A lone tryptophan sits among the hydrophobic strand residues of this site on the ERCC4 domain of human MUS81, a subunit of a structure-specific DNA endonuclease. An 89-residue minibinder was edited against this surface, and each mutant was compared with the best design so far, the incumbent. All structures and outcomes came from computation, and none was measured in the laboratory.

Target sequence: LLCVDIGETRGGGHRPELLRELQRLHVTHTVRKLHVGDFVWVAQETNPRDPANPGELVLDHIVERKRLDDLCSSIIDGRFREQKFRLKRCGLERRVYLVEEHG

Starting binder sequence: NDGMAFAIIRPDGFEIIFVDDDGRTRRRSARLRRGRDTRRGRRRQERQFRAAMRAILEEASEEERRLIELLAELALVFLNIVARRARRQ

Modelled complex:
């Protein structure tokens, strides 16, 4: 189950397109407040004792969405180093940067 | 186990870069033909993307394969977004 950070679903620009495309492609997802990362995945219990509240296990991968220009700027001013430190502190071990490049 | 990956999404293709604990990189990439902004054109590009991902999965290590399998649909979503933006002229 793909978990989308609620900050990725609001605001101007490209954020509303994300939910629209997820729905168009029939990608199973949920929107939650994520404290670290923009996207993560959880594994849900297949035979839950309470079907309304299945058990969940957070998978190791944390995805950060970046525009290419934003990534370059964050390296220059040190924000990339700070973001990397925060991801490492959360205990999830696989970091993925999803980078958009304009044609 | 402390690996990183970059998935770079462009209107004309994508690149996935895996960085291992030693800082060594492996690159997987594909070029995609631009489709028309129609349902048929989008479906064709989506098929191209999925075929390219399947080919990359055949060469991938088990660890790389797990990431690609999780990431593929999300990456396709971003491909559609960047491709639509590029079609606006």
């Amino acid at each position: 189950l793909l978990c989308v950070d609620i900050g990725e679903t609001r605001g101007g620009g490209h954020r509303p397109e994300l939910l629209r495309e997820l729905q168009r492609l029939h990608v199973t997802h949920t929107v939650r407040k994520l404290h670290v990362g923009d996207f993560v995945w959880v594994a849900q219990e297949t035979n839950p004792r309470d079907p309304a509240n299945p058990g969940e296990l957070v998978l190791d991968h944390i995805v950060e969405r970046k525009r290419l220009d934003d990534l370059c700027s964050s390296i220059i001013d040190g924000r990339f180093r700070e973001q990397k430190f925060r991801l490492k502190r959360c205990g999830l071990e696989r970091r993925v940067y999803l980078v958009e490049e304009h044609g | 186990n402390d690996g990183m990956a970059f998935a770079i999404i462009r209107p004309d293709g994508f690149e996935i870069i895996f960085v291992d604990d030693d800082g060594r990189t492996r690159r997987r990439s594909a070029r995609l033909r631009r489709g028309r902004d129609t349902r048929r054109g989008r479906r064709r590009q989506e098929r191209q993307f999925r075929a390219a991902m399947r080919a990359i999965l055949e060469e991938a290590s088990e660890e790389e394969r797990r990431l690609i399998e999780l990431l593929a649909e999300l990456a396709l979503v971003f491909l559609n977004i960047v491709a639509r933006r590029a079609r606006r002229q």

In the starting model, the binder's first strand paired through its backbone with the target strand running from Arg95 to Glu101. The binder's second helix laid Leu70, Leu74 and Phe78 across a patch that included the target's Trp41, Phe39 and Leu98. Charged target residues flanked this patch, with Arg94 at one end and Glu17, Glu21 and Glu100 at the other.

The first mutant, F6D, reduced predicted binding. In the binder's first strand, Phe6 had rested against target Tyr97, whereas aspartate met target Phe80 and formed a salt bridge with Lys84. Binder Ala5 also lost its backbone bond to target Arg95. An ion pair apparently could not repay the lost aromatic contact and strand pairing.

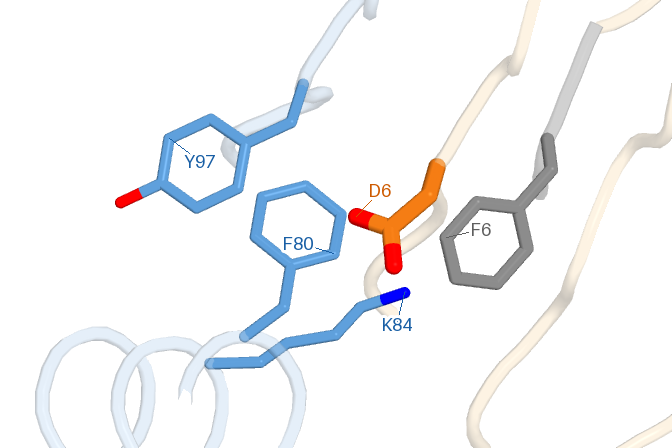
F6D beside target Phe80, Lys84 and Tyr97, with the old side chain gray, the new one orange and target residues blue. These views use one predicted model apiece and draw its polar contacts as dashes; the description keeps to bonds found in a majority of the models.

G3S improved predicted binding and became the incumbent. The glycine, in the loop before the binder's first strand, had only grazed the target. Serine hydrogen-bonded to target Arg94 and paired its backbone with Arg95. Glycine is unusually flexible, so replacing it may have steadied the entry to the strand.

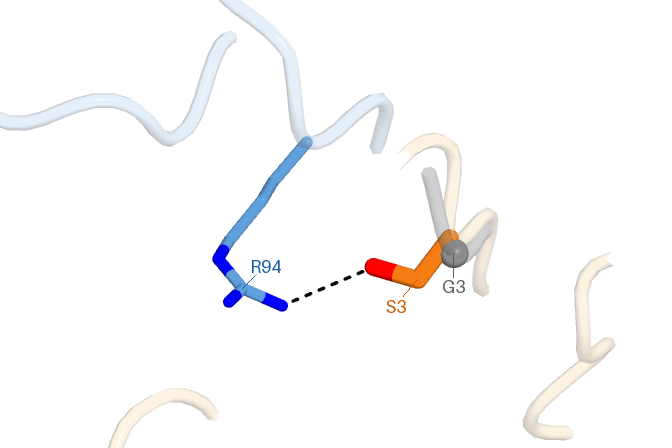
G3S beside target Arg94.

With A7F and P11Y, predicted binding was essentially unchanged, and neither edit was kept. Binder Phe7 preserved the strand's backbone bonds and reached target Leu98, but Tyr11 gave up the loop proline's contact with target His102. A gain and a loss may have cancelled, or both may have mattered little.

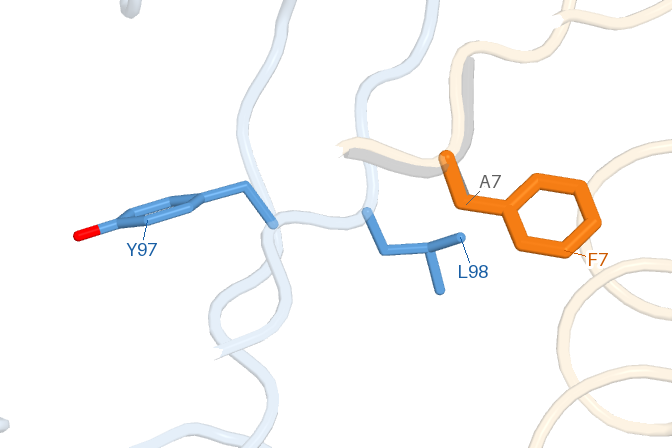
A7F with target Tyr97 and Leu98.

Predicted affinity fell steeply with I9K and F78E, and the binder could no longer be placed reliably. Its Ile9 had touched target Leu98, while its Phe78 had nestled among target Leu18, Phe39, Arg65, Leu98 and Glu100. Charges are costly to remove from water, which probably made them poor substitutes here, though the damage cannot be assigned to either edit alone.

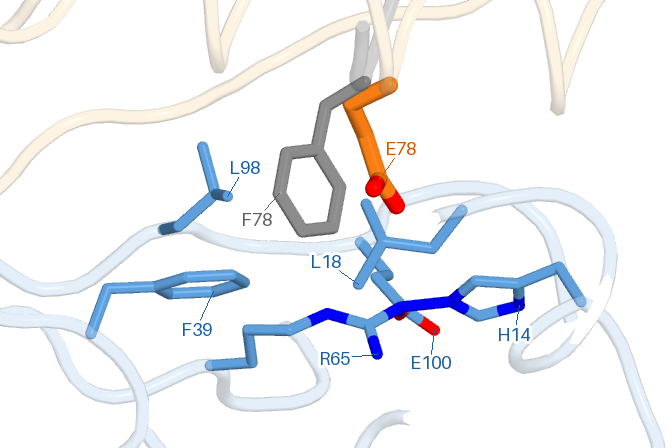
F78E with target His14, Leu18, Phe39, Arg65, Leu98 and Glu100.

I9H with P11A was predicted to destabilize the complex greatly. Binder His9 retained the backbone bonds and the contact with target Leu98, but Ala11 no longer reached target His102, and binder Arg84 lost its salt bridge to target Glu17. Polar histidine may suit a leucine neighbour poorly, and alanine may loosen the loop, but the contacts do not fully explain so large a drop.

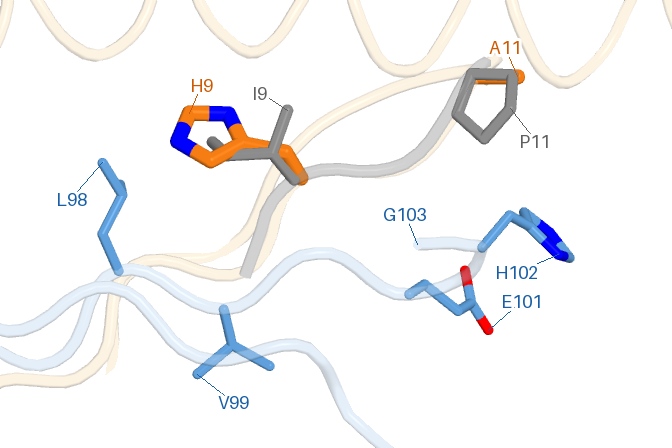
I9H and P11A along the target from Leu98 to Gly103.

Computed binding went down with S3E and L71F. Binder Glu3 traded the hydrogen bond to target Arg94 for a salt bridge with Lys88, but lay near the target's negative Glu93. In the binder helix, Phe71 extended from target Val96 to Val63 and Leu98, while binder Leu74 lost touch with that leucine. Repulsion, crowding or both could have been responsible.

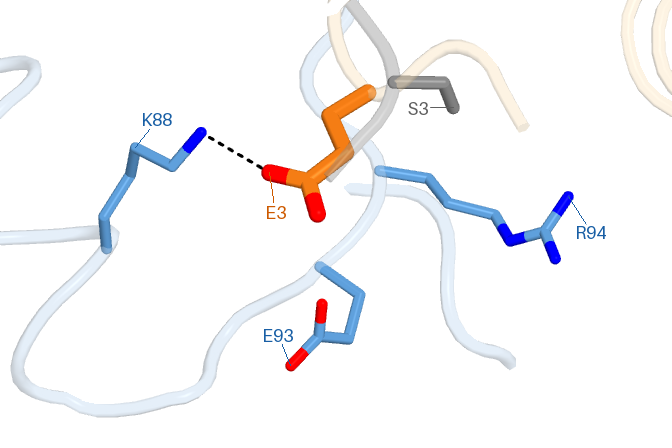
S3E among target Lys88, Glu93 and Arg94.

R66E and L67T raised predicted affinity slightly, and both were carried forward. Early in the binder's second helix, Arg66 had faced the equally positive target Arg94, and glutamate turned this into a salt bridge, although binder Glu63 lost its own bridge there. Thr67 gave up leucine's contact with target Val96 but hydrogen-bonded to His61. Both changes plausibly suited this polar rim.

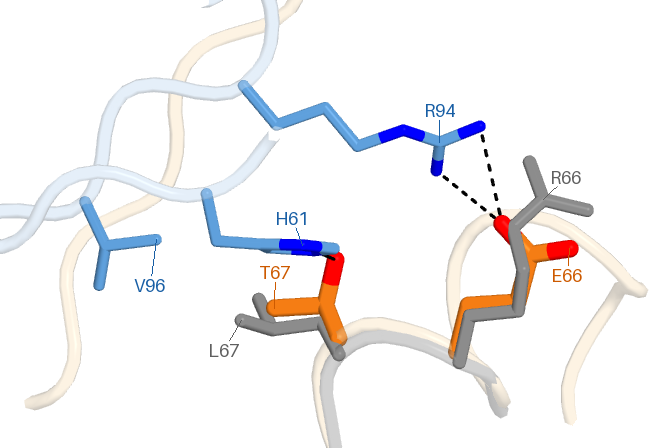
R66E and L67T near target His61, Arg94 and Val96.

E62P with L70M left predicted binding about the same, so the incumbent stood. Binder position 62 had no lasting contact before or after. Met70 still lay against target Trp41 and His61, though no longer Leu59, suggesting that another hydrophobic chain of similar size could do leucine's job.

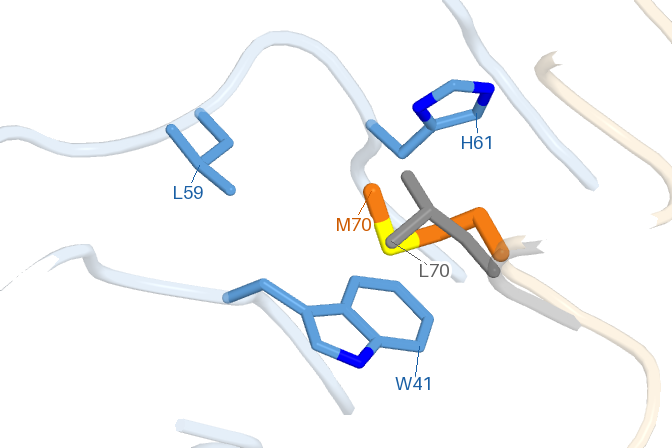
L70M with target Trp41, Leu59 and His61.

S3Q and F6Y made no clear difference to computed binding and were dropped. Binder Gln3 made the same backbone bonds as serine, to target Glu93 and Arg95. Tyr6 stayed against target Tyr97 and also reached Phe80. Unlike the earlier aspartate, it preserved an aromatic ring, which may explain why it was tolerated.

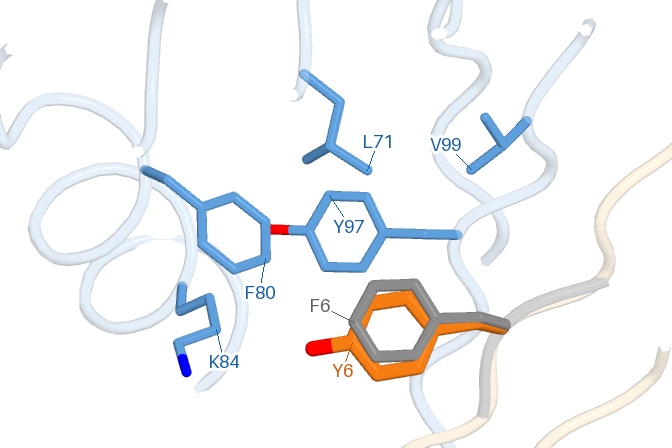
F6Y among target Leu71, Phe80, Lys84, Tyr97 and Val99.

For R10K with T67N, predicted affinity held level and the incumbent remained. Binder Lys10 touched target Glu101 without arginine's salt bridge, and Asn67 hydrogen-bonded to target Arg94 instead of His61. The rim seemed able to accept more than one polar arrangement.

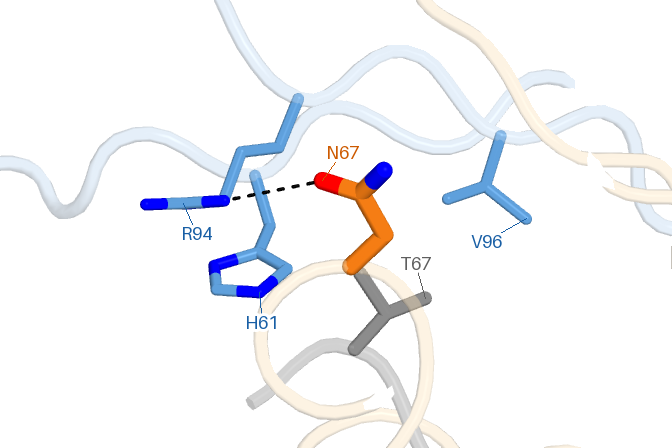
T67N near target His61, Arg94 and Val96.

A7L and T67I were predicted to impair binding. Binder Leu7 gained contact with target Leu98, but the Ile67 side chain could not hydrogen-bond to target His61 and scarcely reached it. Binder Ser3 also lost its backbone pairing, and Asp2 its bridge to target Lys88. These polar losses may have outweighed the added packing, though neither edit was tested alone.

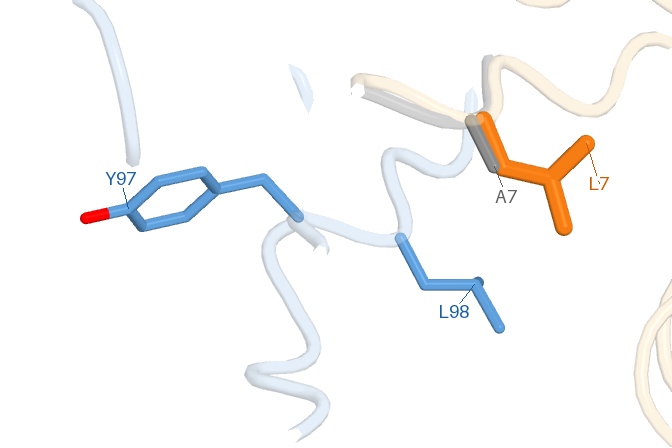
A7L with target Tyr97 and Leu98.

R40A left computed binding unchanged and was not retained. Neither side chain at this position in the binder's first helix made a persistent target contact. Binder Arg10 lost its bridge to target Glu101, again suggesting that this pair was dispensable.

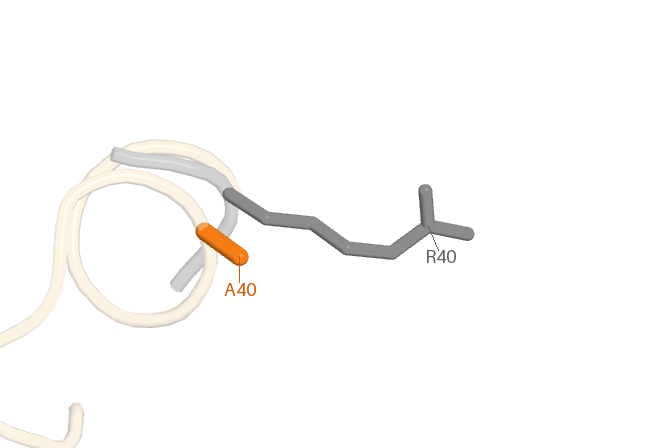
R40A, with no target residue near enough to draw.

Predicted affinity fell with I81Y. Late in the binder's second helix, isoleucine had leaned on target Glu17, whereas tyrosine met target His102, and binder Arg85 lost its hydrogen bond to target His14. The larger ring may not have fitted the space that isoleucine occupied.

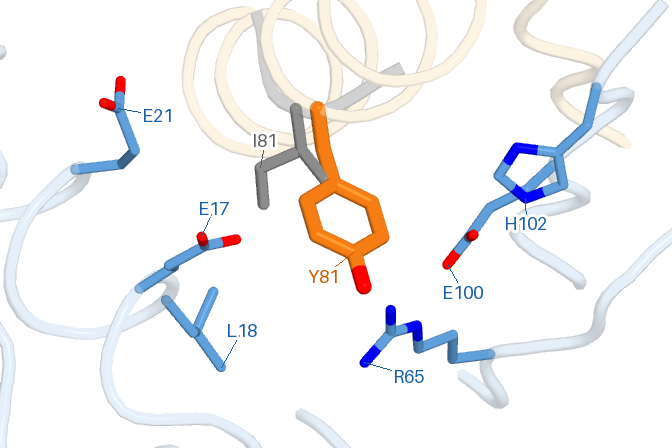
I81Y among target Glu17, Leu18, Glu21, Arg65, Glu100 and His102.

A5E with N80Y was predicted to stabilize the complex, and this mutant became the incumbent. Binder Glu5 kept the strand pairing, touched target Val96 and added a salt bridge to Arg94. Binder Tyr80 exchanged asparagine's hydrogen bond to target Glu21 for contact with Leu25. The gain could have come from charge pairing on the strand, hydrophobic burial on the helix, or both.

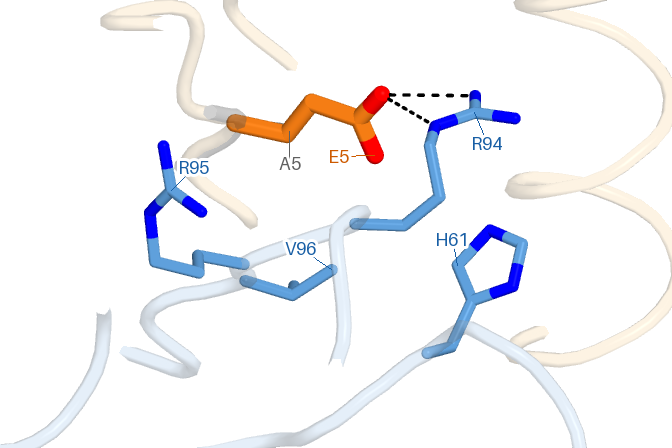
A5E beside target His61, Arg94, Arg95 and Val96.

After E5T and Y80F, predicted binding was about unchanged, and neither was adopted. Binder Thr5 lost the salt bridge but kept the backbone bonds and the contact with target Val96, while binder Phe80 still covered target Leu25. Neither the glutamate's charge nor the tyrosine's hydroxyl therefore seemed essential, which points tentatively to packing as the source of the preceding gain.

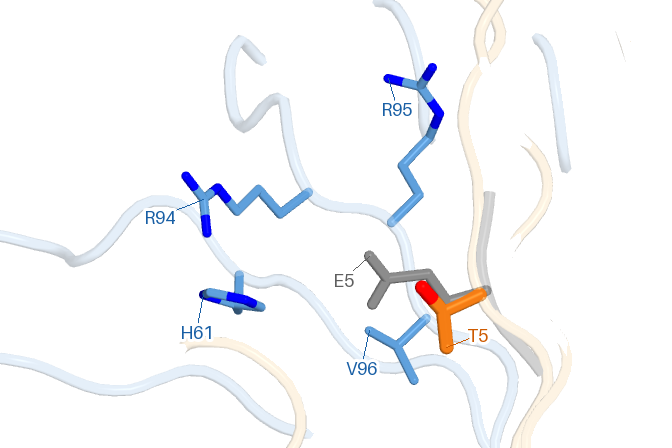
E5T beside target His61, Arg94, Arg95 and Val96.

L70M alone left predicted affinity where it was, and the incumbent kept its leucine. Both side chains lay against target Trp41 and His61, supporting the earlier suggestion that they were interchangeable. Binder Arg85 lost its bridges to target Glu17 and Glu100, while binder Arg42 gained one to target Glu21.

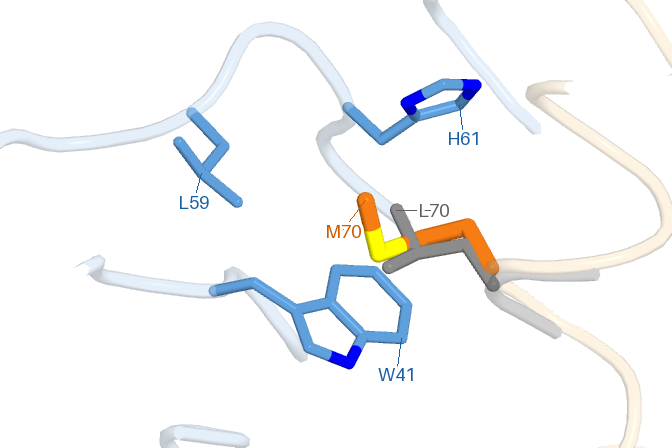
L70M against target Trp41, Leu59 and His61.

With E66V, computed binding went down. Valine could not form glutamate's salt bridge to target Arg94 and only brushed His61. Binder Arg85 also lost its bridge to target Glu17, but that loss had been tolerated in the previous mutant. This single edit thus suggested that the acid at binder position 66 was useful in itself.

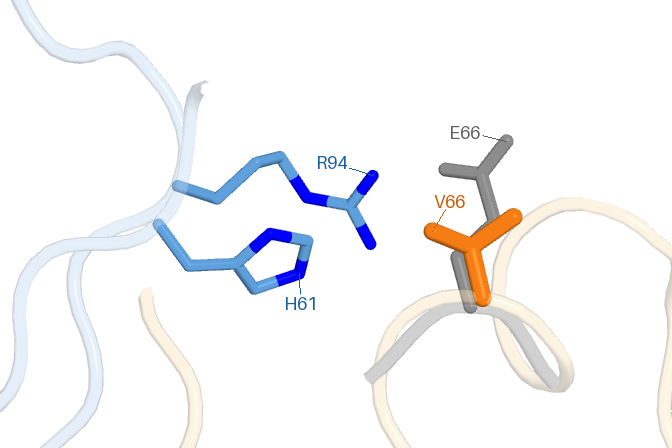
E66V near target His61 and Arg94.

L70M combined with L71M had no appreciable effect on predicted binding and was set aside. Both binder methionines preserved the leucines' contacts around target Trp41, and Met71 also reached target Val63. This patch appeared to accept flexible hydrophobic chains without rewarding the extra reach.

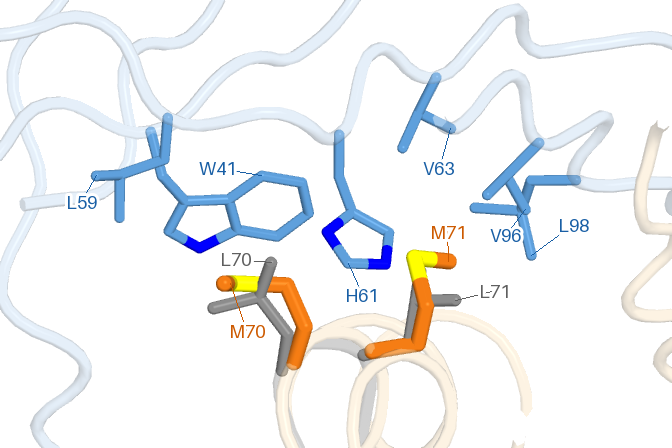
L70M and L71M with target Trp41, Leu59, His61, Val63, Val96 and Leu98.

E5T with A7I left computed binding level, and the incumbent stayed. Binder Thr5 again gave up the bridge to target Arg94, while Ile7 touched target Leu98. Phenylalanine, leucine and isoleucine at binder position 7 had all reached that residue without a net gain, although each came with another edit.

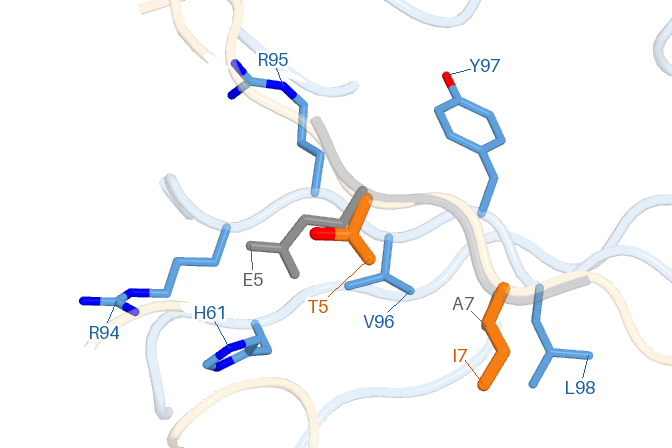
E5T and A7I with target His61 and the strand from Arg94 to Leu98.

The best design overall was the mutant made by A5E and N80Y, which also carried G3S, R66E and L67T. Its predicted binding was greatly improved over the start, and its modelled interface was moderately confident.

Final binder sequence: NDSMEFAIIRPDGFEIIFVDDDGRTRRRSARLRRGRDTRRGRRRQERQFRAAMRAILEEASEEERETIELLAELALVFLYIVARRARRQ

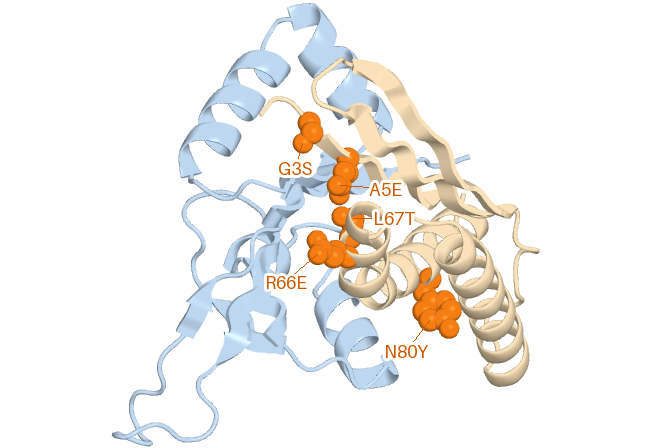
The final complex, with the target pale blue, the binder pale orange and side chains that differ from the start as orange spheres.

Taken together, the predictions favored a binder that paired with the target strand through the backbone at positions 5, 7 and 9. They preferred serine or glutamine at position 3, an aromatic ring at 6 against target Tyr97, and glutamate or threonine at 5 against target Val96. Binder Ile9, Pro11 and Phe78 were best retained, although the evidence came from paired edits. Along the helix, the favored designs covered target Trp41 with leucine or methionine at 70 and 71 beside the unedited Leu74, and set an aromatic ring at 80 against target Leu25. At the rim, they placed glutamate at 66 opposite target Arg94 and a small hydrogen-bonding residue at 67.

The predictions disfavored putting charges in place of the binder's hydrophobic contacts, valine at 66 and a bulky tyrosine at 81. Larger side chains at 7 and 71 touched more of the target, but no mutant carrying them improved predicted binding.